# Tuning a nanobody against a DUF1905 protein

Target, a DUF1905 domain-containing protein from Actinomycetes: MTYELRLPADFGDYAWEVEAKGWFPADVTAPDGTTYRVTFYDPVRLRHDVEADLAAGRTVPIARLIVVERVTADHMARAVARLPESFFR

Starting nanobody: QVQLVESGGGLVQAGGSLRLSCAASGRTFFIYAMGWFRQAPGKEREFVAAIKWITGSTYYADSVKGRFTISRDNAKNTVYLQMNSLKPEDTAVYYCAADEDHSDDLPNPDVYNYWGQGTQVTVSS

A model of the two together, with the target as the first chain:
């Protein structure tokens, strides 16, 4: 049983923009039909998005964070396929 | 490509409370942060509050700290502004705004890509 990445039907129209931004919130479906919200980041975008808050002394909680080399459909799908079951517990 | 619609405005007596809503539609998965601004007659639009969509980090203008609370419901693509201890000085049109550019300067209205049409809040004494 594996988790499955769910992308919007029109993702191909803006996939280039997602990769360039380095960030995408997406749904992952469990074998039992449960849907989880995950957040993909590449390392560069993640650093950029958290560093100002961290410098201001804020904690930056990011639920269900998955870091990938590039935020593309292929990298995201492969990352989801390899998630441990404990990731969603 | 994002549409924002505010609701929840109205007339309320000083000391009262109101809750504003801003529903986003369209390409909402790109929204990084959302904010509330207000504009009273004869004044410039001023920052009220902002929230980052994923992290929940919040930012408030000094004039509303402790009285207003911004929050989000990601499942509904909606941000809320709970306004307590309202004063006549809070009377304004309140605007919702959305940022897709991952800006660090959320109090600056120029960083926001999308704006709603506004909802009137009137606080009587």
């Amino acid at each position: 049983m594996t988790y499955e990445l769910r992308l919007p039907a029109d993702f191909g129209d803006y996939a280039w923009e997602v990769e360039a931004k380095g960030w995408f919130p997406a749904d992952v479906t469990a074998p039992d039909g449960t849907t989880y919200r995950v957040t993909f980041y590449d390392p560069v975008r993640l650093r950029h998005d958290v560093e100002a808050d961290l410098a201001a002394g804020r904690t930056v909680p990011i639920a269900r964070l998955i870091v990938v080399e590039r935020v593309t459909a292929d990298h995201m799908a492969r990352a989801v396929a390899r998630l441990p079951e404990s990731f969603f517990r | 490509q994002v549409q924002l619609v505010e609701s929840g405005g109205g007339l309320v007596q000083a000391g009262g409370s109101l809750r504003l809503s801003c529903a986003a539609s369209g390409r909402t998965f790109f929204i990084y942060a959302m904010g509330w601004f207000r504009q009273a007659p004869g004044k410039e639009r001023e920052f009220v509050a902002a929230i980052k969509w994923i992290t929940g980090s919040t930012y408030y203008a000094d004039s509303v700290k402790g009285r207003f609370t911004i929050s989000r419901d990601n499942a509904k693509n909606t941000v809320y502004l709970q306004m307590n201890s309202l004063k006549p000085e809070d009377t304004a049109v309140y605007y919702c705004a959305a940022d897709e550019d991952h800006s660090d300067d959320l109090p600056n209205p120029d960083v926001y890509n999308y704006w709603g049409q506004g909802t009137q809040v009137t606080v009587s004494s």

The site spanned helices, strands and loops. The binder's CDR1 lay near target Y14, E17 and F24, CDR2 reached target D53 and the loop around R58, and CDR3 met target K21, W23, R45 and D49. Numbering is sequential along each chain, not an antibody scheme.

All complexes here were modeled, so every structure and outcome is a prediction, not a measurement. Each design was built on and compared with the reference, the best sequence up to that point.

## 1. D104E

D104E did essentially nothing to predicted binding. The longer CDR3 side chain rested against target A52, which aspartate had only grazed, but its negative charge sat near target D53. The two effects may have canceled, and the reference stayed.

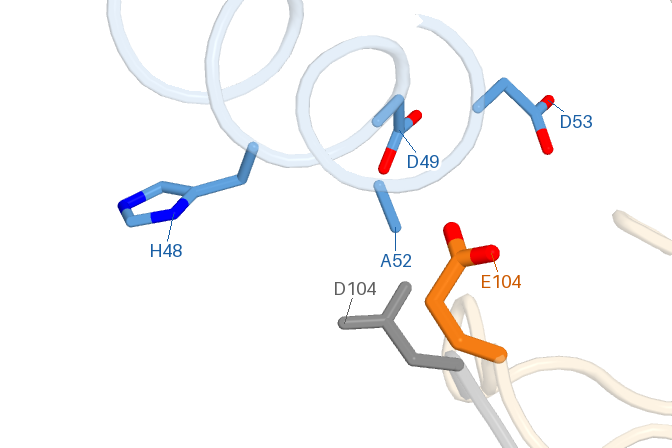
D104E beside target H48, D49, A52 and D53, with the old side chain gray, the new one orange and target residues blue. Throughout, dashed lines are the polar contacts of just the one model drawn; the text counts only contacts that most of the models share.

## 2. I31T+K52N+E100D

With I31T+K52N+E100D, the binder ranked far below the reference in predicted binding. No reliable complex emerged. Previously, binder I31 had brushed target W23, binder K52 had formed a salt bridge with target D53, and the binder's E100 backbone had hydrogen-bonded to target K21. Neutral asparagine cannot make that salt bridge, a plausible but unisolated cause.

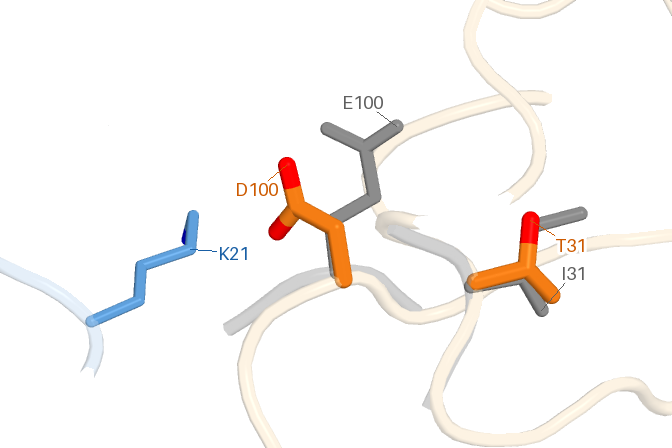
E100D and I31T, with target K21.

## 3. T55G

T55G left modeled binding about unchanged. Threonine had leaned on target V60, whereas glycine made a backbone-to-backbone hydrogen bond with target P61. Nearby, binder W53 picked up target W23 and P25, and binder I54 swapped target W23 for Y41. CDR2 apparently traded contacts evenly, and the change was not kept.

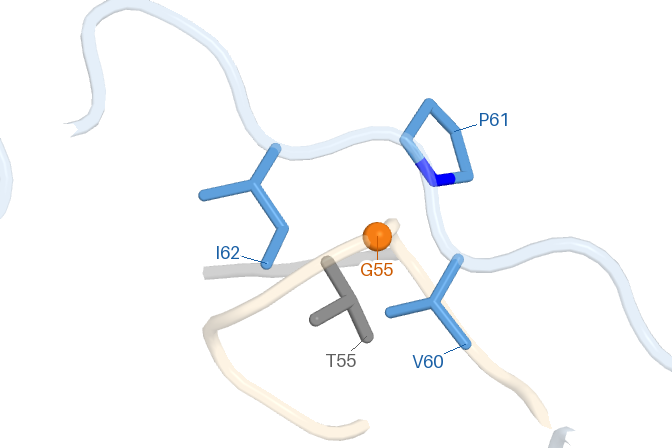
T55G with target V60, P61 and I62.

## 4. F29M

For F29M, predicted binding strength persisted, and the reference stayed. In CDR1, phenylalanine had nestled against target Y14 and F24, while methionine retained only F24. Binder T58 also lost its backbone hydrogen bond to target R58. The aromatic ring therefore seemed dispensable.

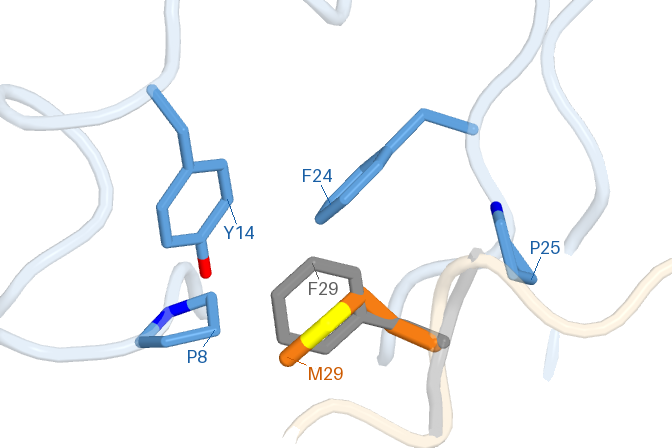
F29M among target P8, Y14, F24 and P25.

## 5. Y32R+I54R

Against the reference, Y32R+I54R was predicted to make a far poorer binder, and its placement was uncertain. Binder Y32 had touched target D49 and hydrogen-bonded to its backbone, while binder I54 had lain against target W23 and T39. Two long, charged side chains may have suited these snug contacts poorly, though either could have been responsible.

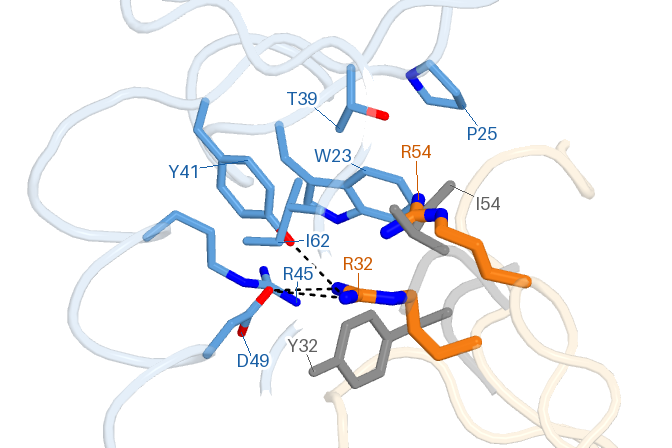
Y32R and I54R with target W23, P25, T39, Y41, R45, D49 and I62.

## 6. K52H+H102E

K52H+H102E sharply reduced predicted binding, leaving no trustworthy model of the complex. Histidine at binder position 52, being shorter and mostly neutral, would be a weak partner for target D53. Binder H102 had sat against target W23, R45 and D49, hydrogen-bonding to the last, and glutamate there could repel D49. Both explanations remained inferences.

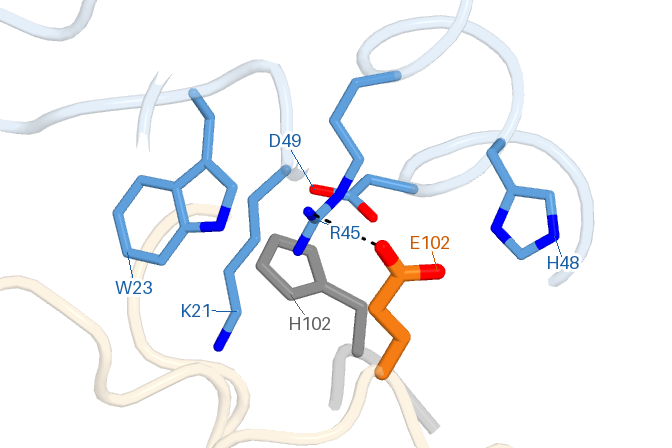
H102E with target K21, W23, R45, H48 and D49.

## 7. F30V+T55V

With F30V+T55V, the binder was expected to fall well below the reference, and it could not be placed with confidence. Binder F30 had spread across target Y14, E17, V18 and K21, and binder T55 had touched target V60. Valine would cover less of the first patch and remove a hydroxyl at the second, but their shares of the loss were unclear.

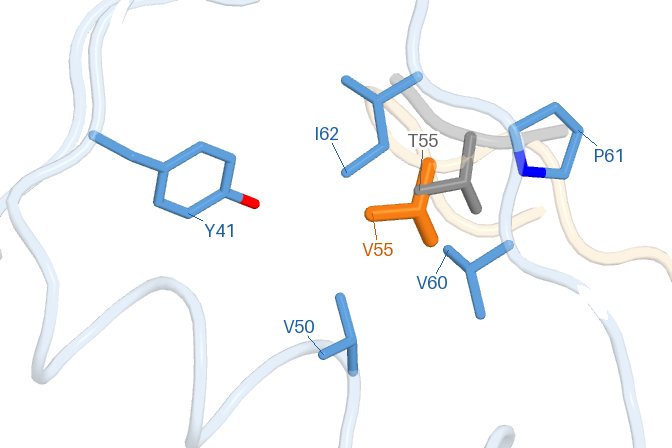
T55V with target Y41, V50, V60, P61 and I62.

## 8. F29R+S57W+D104E

F29R+S57W+D104E strengthened predicted binding and became the reference.

Binder R29 gave up target Y14 but kept F24 and added P8. It also hydrogen-bonded to the target's P25 backbone and formed a salt bridge with target D27, despite target R37 nearby. Arginine can do both jobs, having a greasy stem and a charged tip.

Binder W57 traded serine's hydrogen bond to target D53 for one to the target's T59 backbone, and lay against target R58 and P61. Binder E104 again met target A52, while binder T55 and T58 lost their contacts with target V60 and R58, respectively. Since D104E alone had been neutral, the gain probably involved one or both of the other changes.

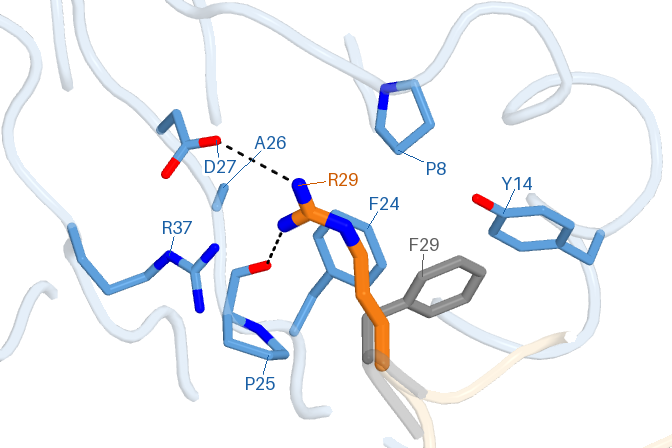
F29R with target P8, Y14, F24, P25, A26, D27 and R37.

## 9. R27K+Y32R+E100W

For R27K+Y32R+E100W, computed binding strength shrank greatly. Binder K27 touched target Y14 instead of pairing with E17, and binder W100 only skimmed target K21, losing the backbone hydrogen bond. Binder R32 met target W23 and formed a salt bridge with D49, but approached the positive R45. Meanwhile, binder H102 lost its contact with target W23 and its hydrogen bond to D49, so arginine may have been competing with it.

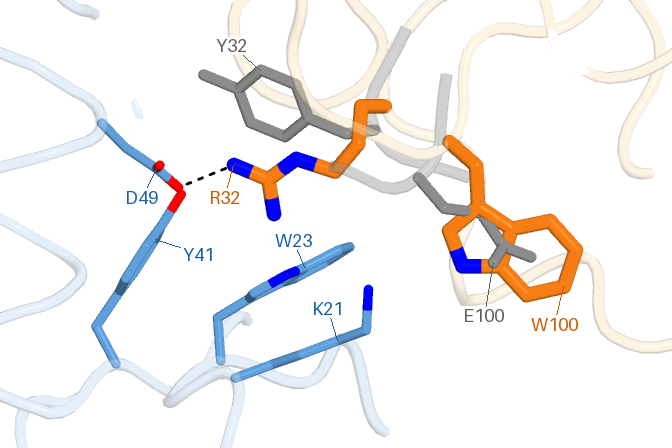
Y32R and E100W with target K21, W23, Y41 and D49.

## 10. F30K

F30K was predicted to leave the nanobody a better binder, and it became the reference. Lysine replaced phenylalanine's broad contact with a salt bridge to target E17. Binder R27, previously paired with E17, now paired with target D10 and leaned on Y14. Binder Y32 gained target W23 but lost its hydrogen bond to the D49 backbone. The likely benefit was that two target acids now each had a positive partner.

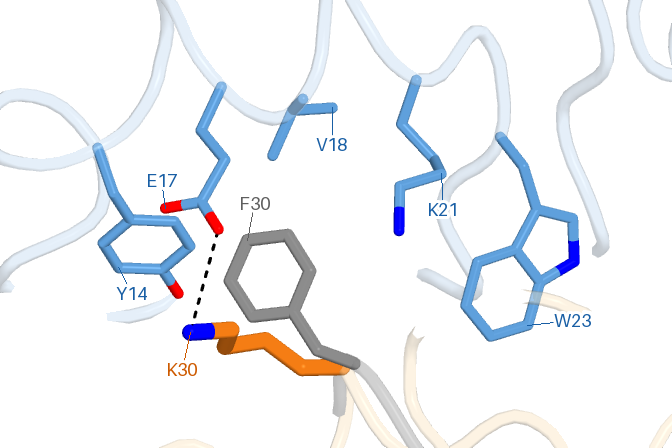
F30K with target Y14, E17, V18, K21 and W23.

## 11. Y32K+H102K

Y32K+H102K greatly reduced modeled binding. Binder K32 kept tyrosine's contact with target W23 and formed a salt bridge with D49, but sat near target R45. Binder K102 held no lasting contact, whereas histidine had engaged target K21, W23, R45 and D49. The new salt bridge, and a new hydrogen bond from binder Y59 to target R58, apparently could not compensate.

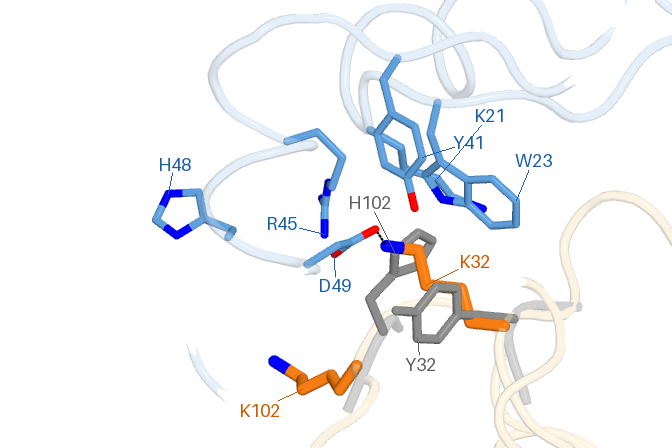
H102K and Y32K with target K21, W23, Y41, R45, H48 and D49.

## 12. R29I+H102S

With R29I+H102S, predicted binding ranked far below the reference, and no dependable arrangement was found. Isoleucine could not reproduce binder R29's polar links to target P25 and D27, and serine was probably too small to fill binder H102's place among target W23, R45 and D49. Either loss might have sufficed.

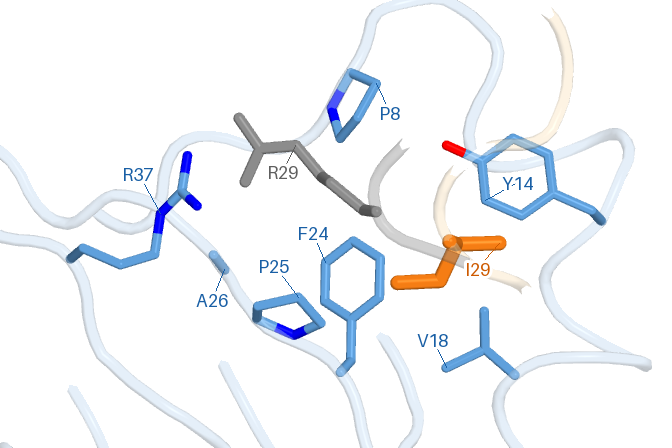
R29I with target P8, Y14, V18, F24, P25, A26 and R37.

## 13. K30R+Y32R+D101M

K30R+Y32R+D101M weakened predicted binding severely. Binder R30 preserved the salt bridge to target E17 but approached K21, and binder M101 lost aspartate's slight contact with that lysine. Binder R32 touched target W23, hydrogen-bonded to Y41 and paired with D49, again near R45.

Elsewhere, binder H102 lost target W23, binder E100 lost its hydrogen bond to target K21, and binder Y59 switched from target D53 to R58. Added positive charge may have unsettled CDR3.

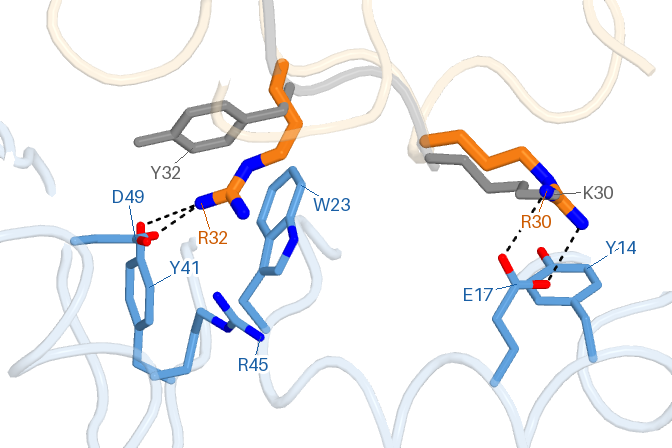
Y32R and K30R with target Y14, E17, W23, Y41, R45 and D49.

## 14. D99N

For D99N, expected binding strength held level, and the change was not kept. Neither side chain at this CDR3 position maintained contact with the target, which may explain why the charge mattered little. Binder Y32 lost its contact with target W23 at no evident cost.

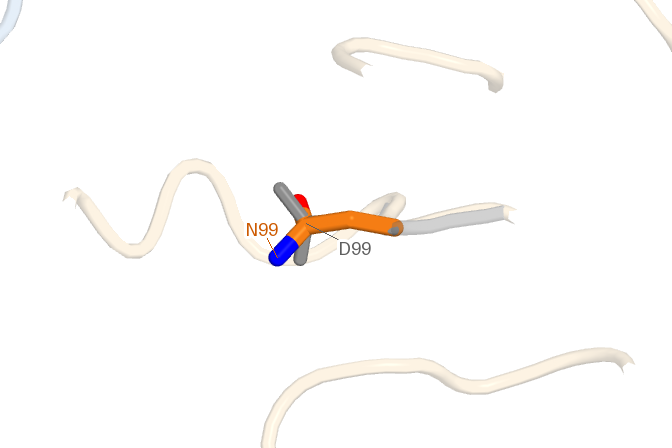
D99N, with no target residue close enough to be drawn.

## 15. K52Y+Y59R

K52Y+Y59R was predicted to produce a much poorer binder. Both CDR2 links to target D53 disappeared: binder Y52 merely brushed target R58, and binder R59 found no stable partner. Binder H102 also lost target W23, R45 and its hydrogen bond to D49. New hydrogen bonds from binder Y32 to target Y41 and D49, plus a contact from binder I54 to target T39, seemingly fell short of compensating.

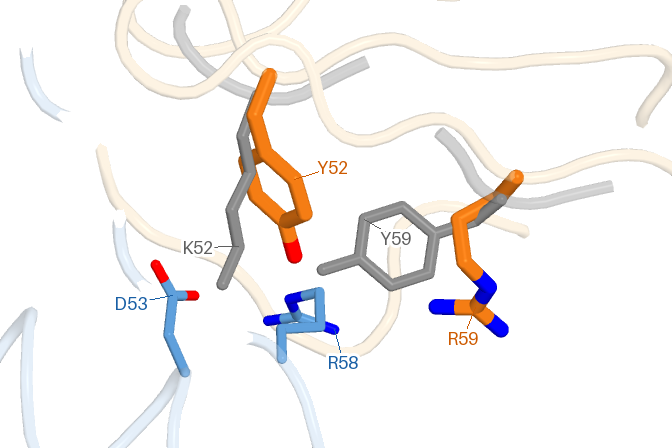
K52Y and Y59R with target D53 and R58.

## 16. Y32A+Y59F

Y32A+Y59F improved predicted binding and became the reference. Binder A32 only grazed target W23, where tyrosine had contacted both W23 and D49. Binder F59, lacking a hydroxyl, lost the hydrogen bond to target D53 and rested against R58. Binder K52 kept its salt bridge, although it now lay near target R58. Alanine may have left binder H102 more room, but the contacts did not clearly explain the gain, and neither change was tested alone.

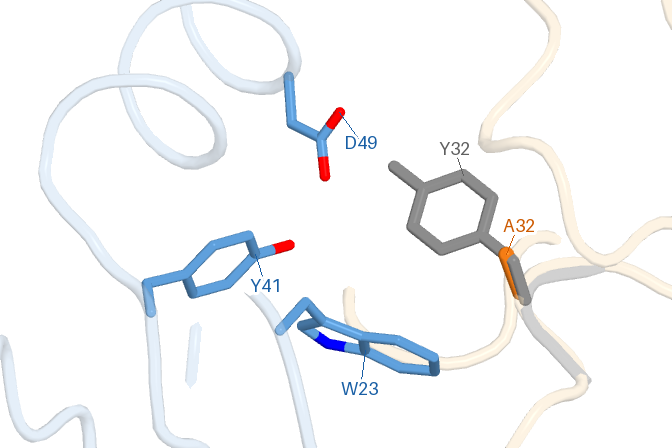
Y32A with target W23, Y41 and D49.

## What the predictions favored

The best design overall carried F29R+F30K+Y32A+S57W+Y59F+D104E. It ranked far above the start in predicted binding, with a confidently modeled interface.

Final sequence: QVQLVESGGGLVQAGGSLRLSCAASGRTRKIAAMGWFRQAPGKEREFVAAIKWITGWTFYADSVKGRFTISRDNAKNTVYLQMNSLKPEDTAVYYCAADEDHSEDLPNPDVYNYWGQGTQVTVSS

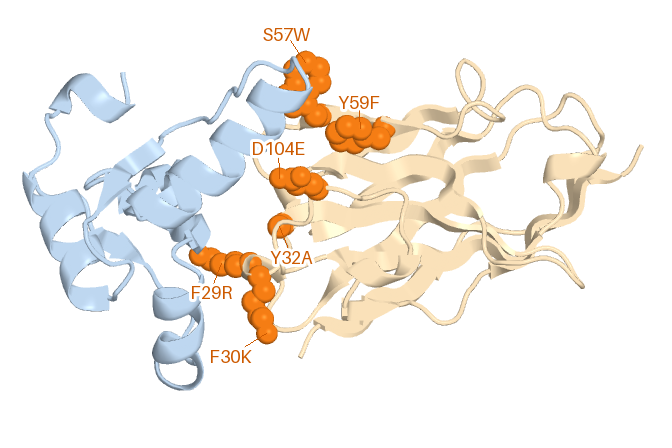
The final complex, with the target pale blue, the binder pale orange and side chains differing from the start as orange spheres.

The predictions favored positive CDR1 side chains facing the target's acids: binder R27 at target D10, binder R29 at target D27 and binder K30 at target E17. Only F30K was shown to help by itself.

In CDR2, they favored binder K52 paired with target D53, hydrophobic binder I54 against target W23 and I62, and aromatics at binder positions 57 and 59 against target R58. In CDR3, they favored binder H102 among target W23, R45 and D49, with binder E100 and D101 engaging target K21. The substitutions tried singly at binder positions 55, 99 and 104 mattered little.

The things to avoid were replacing binder K52 or H102, and putting arginine or lysine at binder position 32, where neutral tyrosine and alanine were accepted. Every such design fared far worse in prediction, though always with accompanying changes. A salt bridge to target D49 from position 32 never rescued a design, perhaps because target R45 was so close.